# Side-Chain Requirements of a Minibinder for a 14-3-3 Protein

The starting design was a 74-residue minibinder that sat against its target, a 14-3-3 domain-containing protein from Nematocera, mainly through its first and third helices.

Target sequence: MSSVDKEELVQKAKLAEQSERYDDMAQAMKSVTETGVELSNEERNLLSVAYKNVVGARSFIEREAKKIFLAL

Starting design: PLSRAERKRYVREFLPDVFRLLDLIAAGDPADAGEIRSLRRRIRARSRELSQSDNPVFNRAVRAVADEVLSLNQ

In silico complex, binder last:
Amino acid sequence: MSSVDKEELVQKAKLAEQSERYDDMAQAMKSVTETGVELSNEERNLLSVAYKNVVGARSFIEREAKKIFLAL
Amino acid sequence: PLSRAERKRYVREFLPDVFRLLDLIAAGDPADAGEIRSLRRRIRARSRELSQSDNPVFNRAVRAVADEVLSLNQ
Repeated sequence: MSSVDKEELVQKAKLAEQSERYDDMAQAMKSVTETGVELSNEERNLLSVAYKNVVGARSFIEREAKKIFLAL
Repeated sequence: PLSRAERKRYVREFLPDVFRLLDLIAAGDPADAGEIRSLRRRIRARSRELSQSDNPVFNRAVRAVADEVLSLNQ
């Protein structure tokens, strides 16, 4: 894949991060990995940020799910 | 309003959908877009049904879970 295509995907991920749309950010960075080109340090960091936010949502949901069971 | 037995049964269907949606979002595979849309619709509908119980703590927790997972995929 050309460097232009990767650059557009990385820019899309940065815009998604600024908008706090971390699912869109993760999708864009996954597409970057699918180009097959080795990731730069910046690109690896963007991927890490996107995943950390999804993990945070999972932790919150796990805590709330325990409250659901206790309130049954 | 939902009984305790109905709440227990519906939660056992609701929570697996929530965690499935989280898994698909974390994977980030565009091929899952159809399943993601279906899960979002079902989670939204189940959350509304479950939030009609007489237990306000239960209702708030269900809404918190649904709101959190649905905000990830706008």

Binder helix 1 laid V11, L15, V18, F19 and L22 along a largely hydrophobic target stripe containing I61, A65, I68 and F69, while binder D23 formed a salt bridge with target R58. Helix 3 ran alongside, covering the target from A57 to L72. All structures were computed, and each change in binding reflects how a structure prediction model rated the interface, with nothing measured. Every mutant was made from, and compared with, the best design so far, called the template.

## Helix 1 and the C-terminal loop

P16G produced a large predicted gain and became the template. Neither residue touched the target steadily, but binder R7, R12 and I25 now reached target L72, F69 and D23, respectively, while binder V57 left target A71. Proline disrupts helical hydrogen bonding, so its removal may have let helix 1 settle along the target.

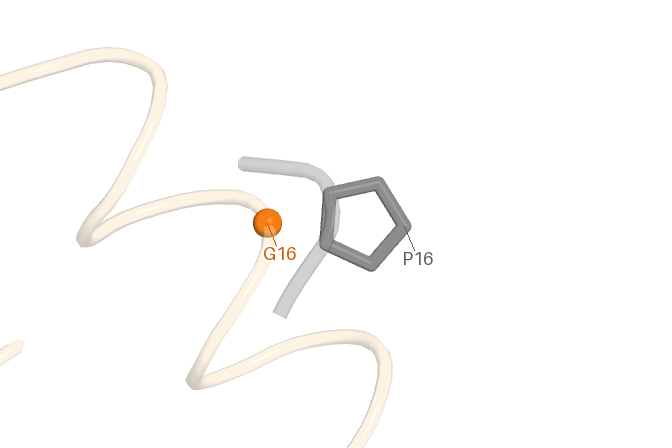
P16G, with no target residue near enough to draw; close-ups show the old side chain in gray, the new in orange and target residues in blue. These views use one predicted model apiece and draw its polar contacts as dashes; the text follows the consensus of the predictions, so the two can differ.

L72Y, in the binder's C-terminal loop, gave a predicted loss and was discarded. Leucine had rested on target A57; tyrosine kept that contact and added target D23. The contacts did not explain the loss.

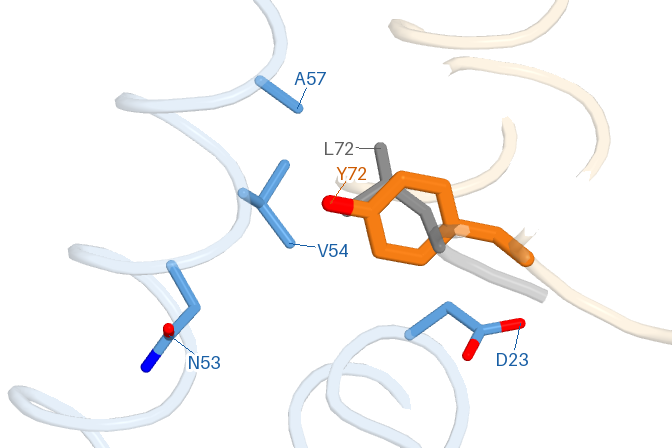
L72Y with target D23, N53, V54 and A57.

S71A+L72Y brought a predicted gain and became the template. Position 71 made no steady contact before or after, but the tyrosine now hydrogen-bonded to target D23. Binder I25 gained a backbone hydrogen bond to target Q27, and binder A61 and N73 met target K67 and R21, although some packing on target I61 and A57 disappeared. Alanine favors helices more than serine does and may have positioned the tyrosine's hydroxyl toward the carboxylate. S71A was never tested alone.

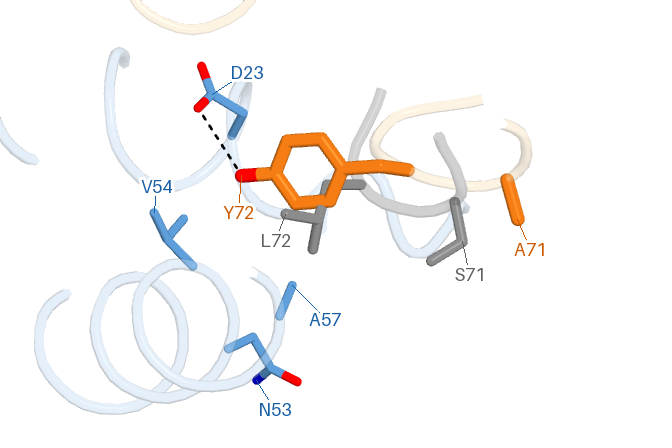
S71A+L72Y with target D23, N53, V54 and A57.

## Helix 3 and its flanking contacts

A61F+V65L led to a large predicted loss. Binder position 61 traded target I68 for A71, and position 65 moved from target E64 to I61, A65 and I68. Binder I25 lost its hold on target D23 and Q27. The combined bulk probably shifted the binder, so the new hydrophobic contacts came at a cost elsewhere.

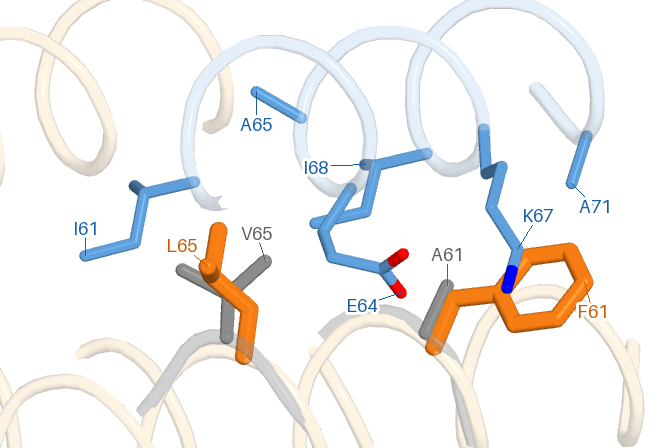
A61F+V65L with target I61, E64, A65, K67, I68 and A71, the old binder overlaid on the new pose.

With R12K, predicted binding was essentially unchanged, and the template stayed. Lysine lay against target F69 as arginine had, suggesting that either long, basic side chain could cover the ring.

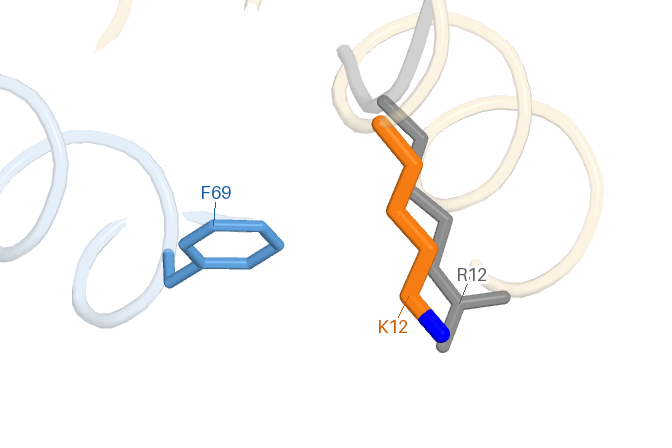
R12K with target F69.

A large predicted loss followed R4W+V65W, for which the model could not place the binder reliably. In the template, R4 only grazed target L72, while V65 rested on target E64. A tryptophan between the packed helices may have been too big, although the two mutations were not separated.

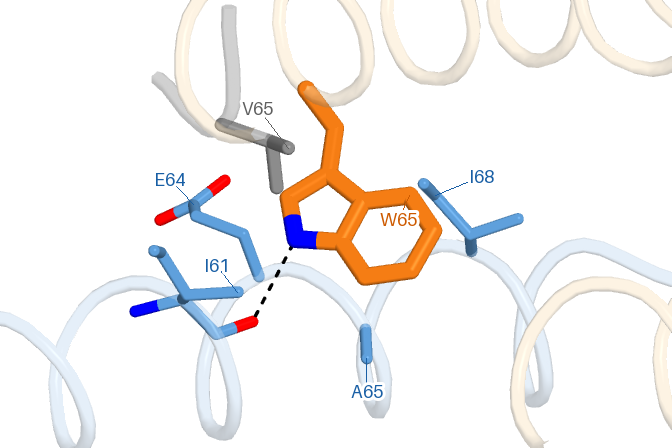
V65W with target I61, E64, A65 and I68.

A5E+N55S was neutral in the prediction and was not retained. Position 5 stayed clear of the target. Binder N55 had hydrogen-bonded to the backbone of target A71, which the shorter serine only brushed, so that bond appeared dispensable.

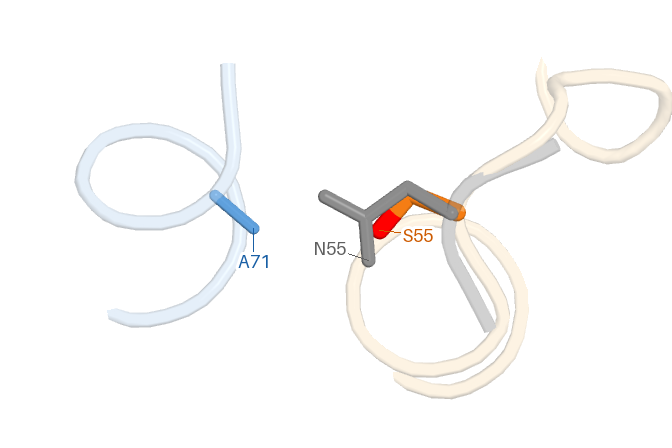
N55S with target A71.

R7L+I25D incurred a large predicted loss. Leucine preserved the contact of R7 with target L72, but aspartate kept neither the packing of I25 on target D23 nor its backbone bond to target Q27. Binder Y72 also lost its hydrogen bond. Repulsion between the new carboxylate and target D23 was a plausible cause, though R7L may have contributed.

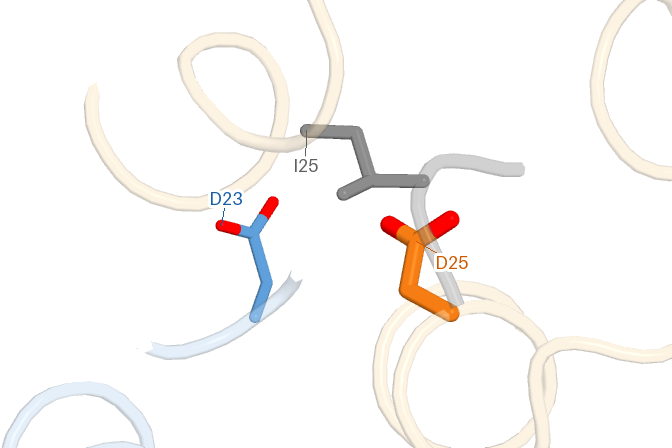
I25D with target D23.

## The chain ends and the hydrophobic center

For R4T+N73I the outcome was a large predicted loss. Threonine gave up only a marginal contact with target L72. Binder N73, however, had packed on target R21 and D23 and hydrogen-bonded to the backbone of target Y22, D23 and D24, as well as to the D24 side chain. Isoleucine, lacking the amide, held no steady contact, and the hydrogen bonds of binder I25 and Y72 vanished too. This implicated position 73 without isolating it.

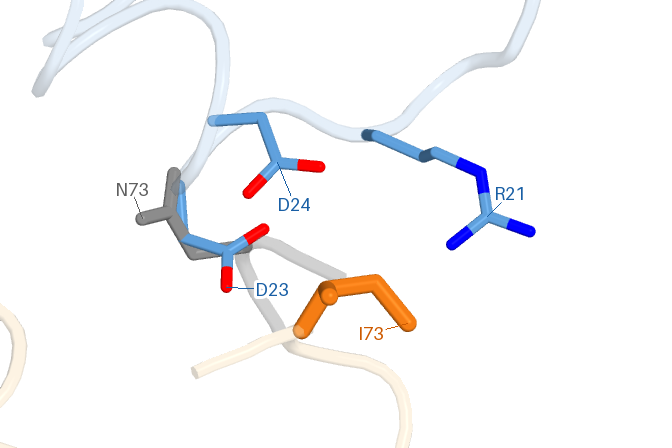
N73I with target R21, D23 and D24, the old binder overlaid on the new pose.

V69W caused a large predicted loss. Valine had fitted against target I61, whereas the tryptophan mutant had no dependable binding pose. The site probably lacked room for an indole ring.

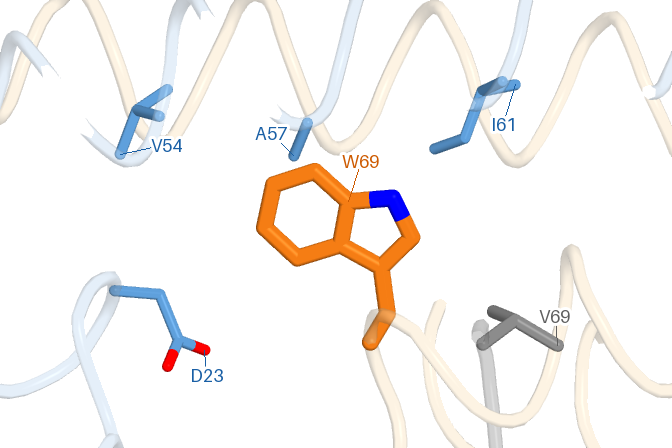
V69W with target D23, V54, A57 and I61.

N73R also registered a large predicted loss. Arginine retained a backbone hydrogen bond to target D23, but the rest of the asparagine's bonds disappeared, as did those of binder I25 and Y72. It also placed a positive charge beside target R21. Since uncharged isoleucine had accompanied a similar collapse, loss of the compact amide seemed a more general explanation than repulsion.

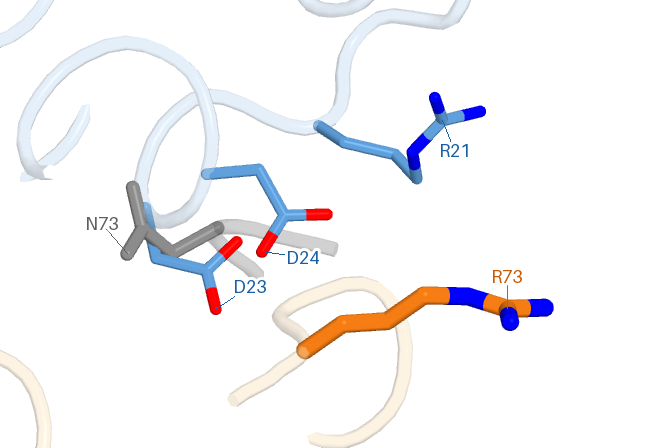
N73R with target R21, D23 and D24, the old binder overlaid on the new pose.

R12L+L22V resulted in a large predicted loss, leaving the binder's placement uncertain. Binder R12 had covered target F69, and binder L22 had covered target I61. Both replacements were shorter and may have fallen short of those partners, but the responsibility could not be divided.

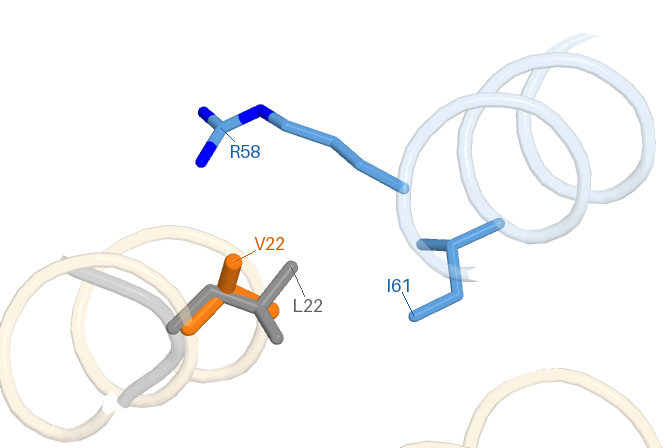
L22V with target R58 and I61, the mutant overlaid on the template's pose.

R4V+F14I showed a large predicted loss, again without a trustworthy pose. Binder R4 and F14 had only skimmed target L72 and I68, respectively, so their contacts offered little explanation. Two β-branched residues might have weakened helix 1 itself.

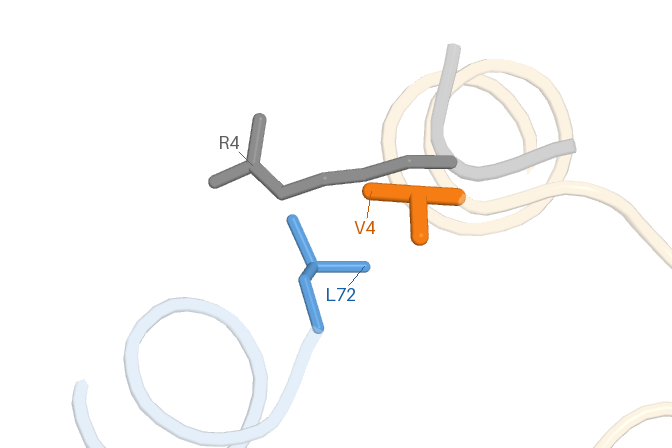
R4V with target L72, the mutant overlaid on the template's pose.

## The margins of the helical face

A61V made no appreciable predicted difference and was set aside. Valine kept alanine's contacts with target K67 and I68 and added target E64, while binder A64 lost target F60 and E64. Modest extra bulk apparently redistributed the packing without improving it.

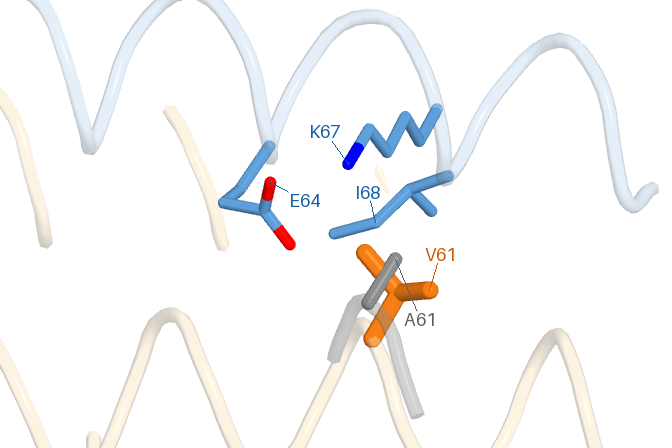
A61V with target E64, K67 and I68.

A26S+N73V yielded a large predicted loss. Position 26 exchanged faint contacts with target D23 and Q27 for a faint one with target V54. Valine at 73 lost the asparagine's network and merely grazed target Y51. Binder V18 and V65 regained target I61, yet the hydrogen bonds of binder I25 and Y72 were gone. The pattern matched the other N73 replacements, although A26S was not tested separately.

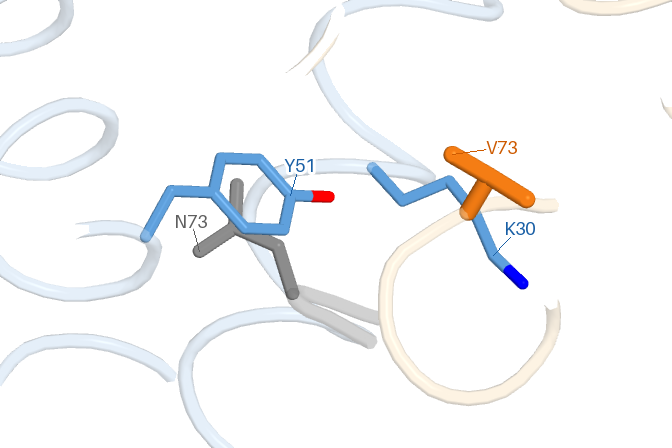
N73V with target K30 and Y51, the old binder overlaid on the new pose.

F19Y+D32H left predicted binding about level and was not adopted. Binder F19 had touched target R58, I61 and E62, whereas tyrosine kept only I61; position 32, in helix 2, remained off the interface. Aromatic cover of target I61 may therefore have sufficed.

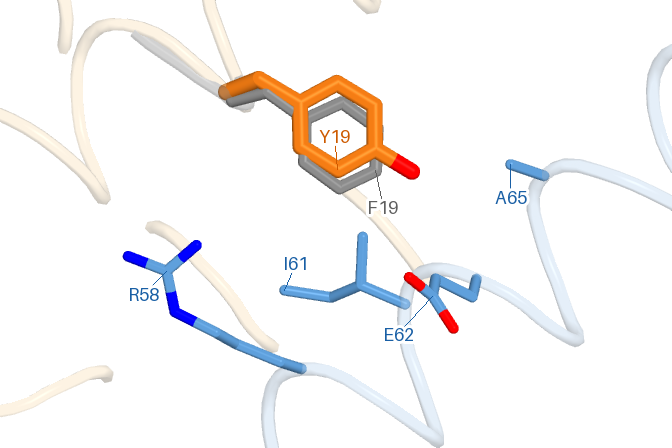
F19Y with target R58, I61, E62 and A65.

A26K came out as a predicted loss. Alanine had lightly touched target D23 and Q27; the lysine mutant made a backbone hydrogen bond to Q27 but no salt bridge with D23. These contacts did not account for the decline.

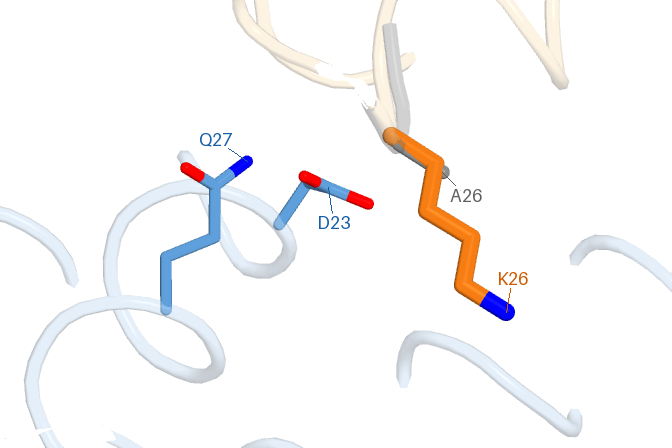
A26K with target D23 and Q27.

## What the target wants from a binder

The best design was P16G+S71A+L72Y, which had a confidently modelled interface and a large predicted gain over the start.

Final design: PLSRAERKRYVREFLGDVFRLLDLIAAGDPADAGEIRSLRRRIRARSRELSQSDNPVFNRAVRAVADEVLAYNQ

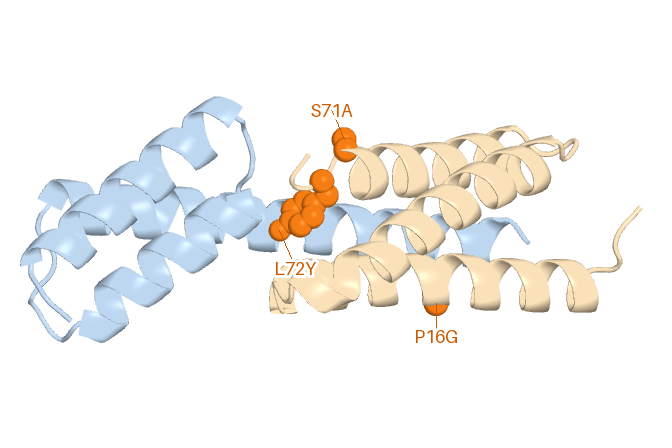
The final complex, with the target in pale blue, the binder in pale orange and side chains that differ from the start as orange spheres.

The predictions favored hydrophobic cover of target I61, A65, I68 and F69, supplied by binder V11, L15, F19, L22, F58, V62 and V69, though several of these were never varied. Binder D23 retained its salt bridge with target R58. Position 12 accepted arginine or lysine, position 19 phenylalanine or tyrosine, and position 61 alanine or valine, while glycine outperformed proline at 16.

Around target R21 to Q27, they favored precise polar contacts: asparagine at binder position 73, tyrosine at 72 when paired with alanine at 71, and the backbone bond of I25. They argued against replacing N73, or introducing tryptophan at 69 or lysine at 26. Evidence from double mutants also discouraged aspartate at 25, shorter side chains at 12 and 22 together, β-branching at 4 and 14 together, and bulky residues at 61 and 65.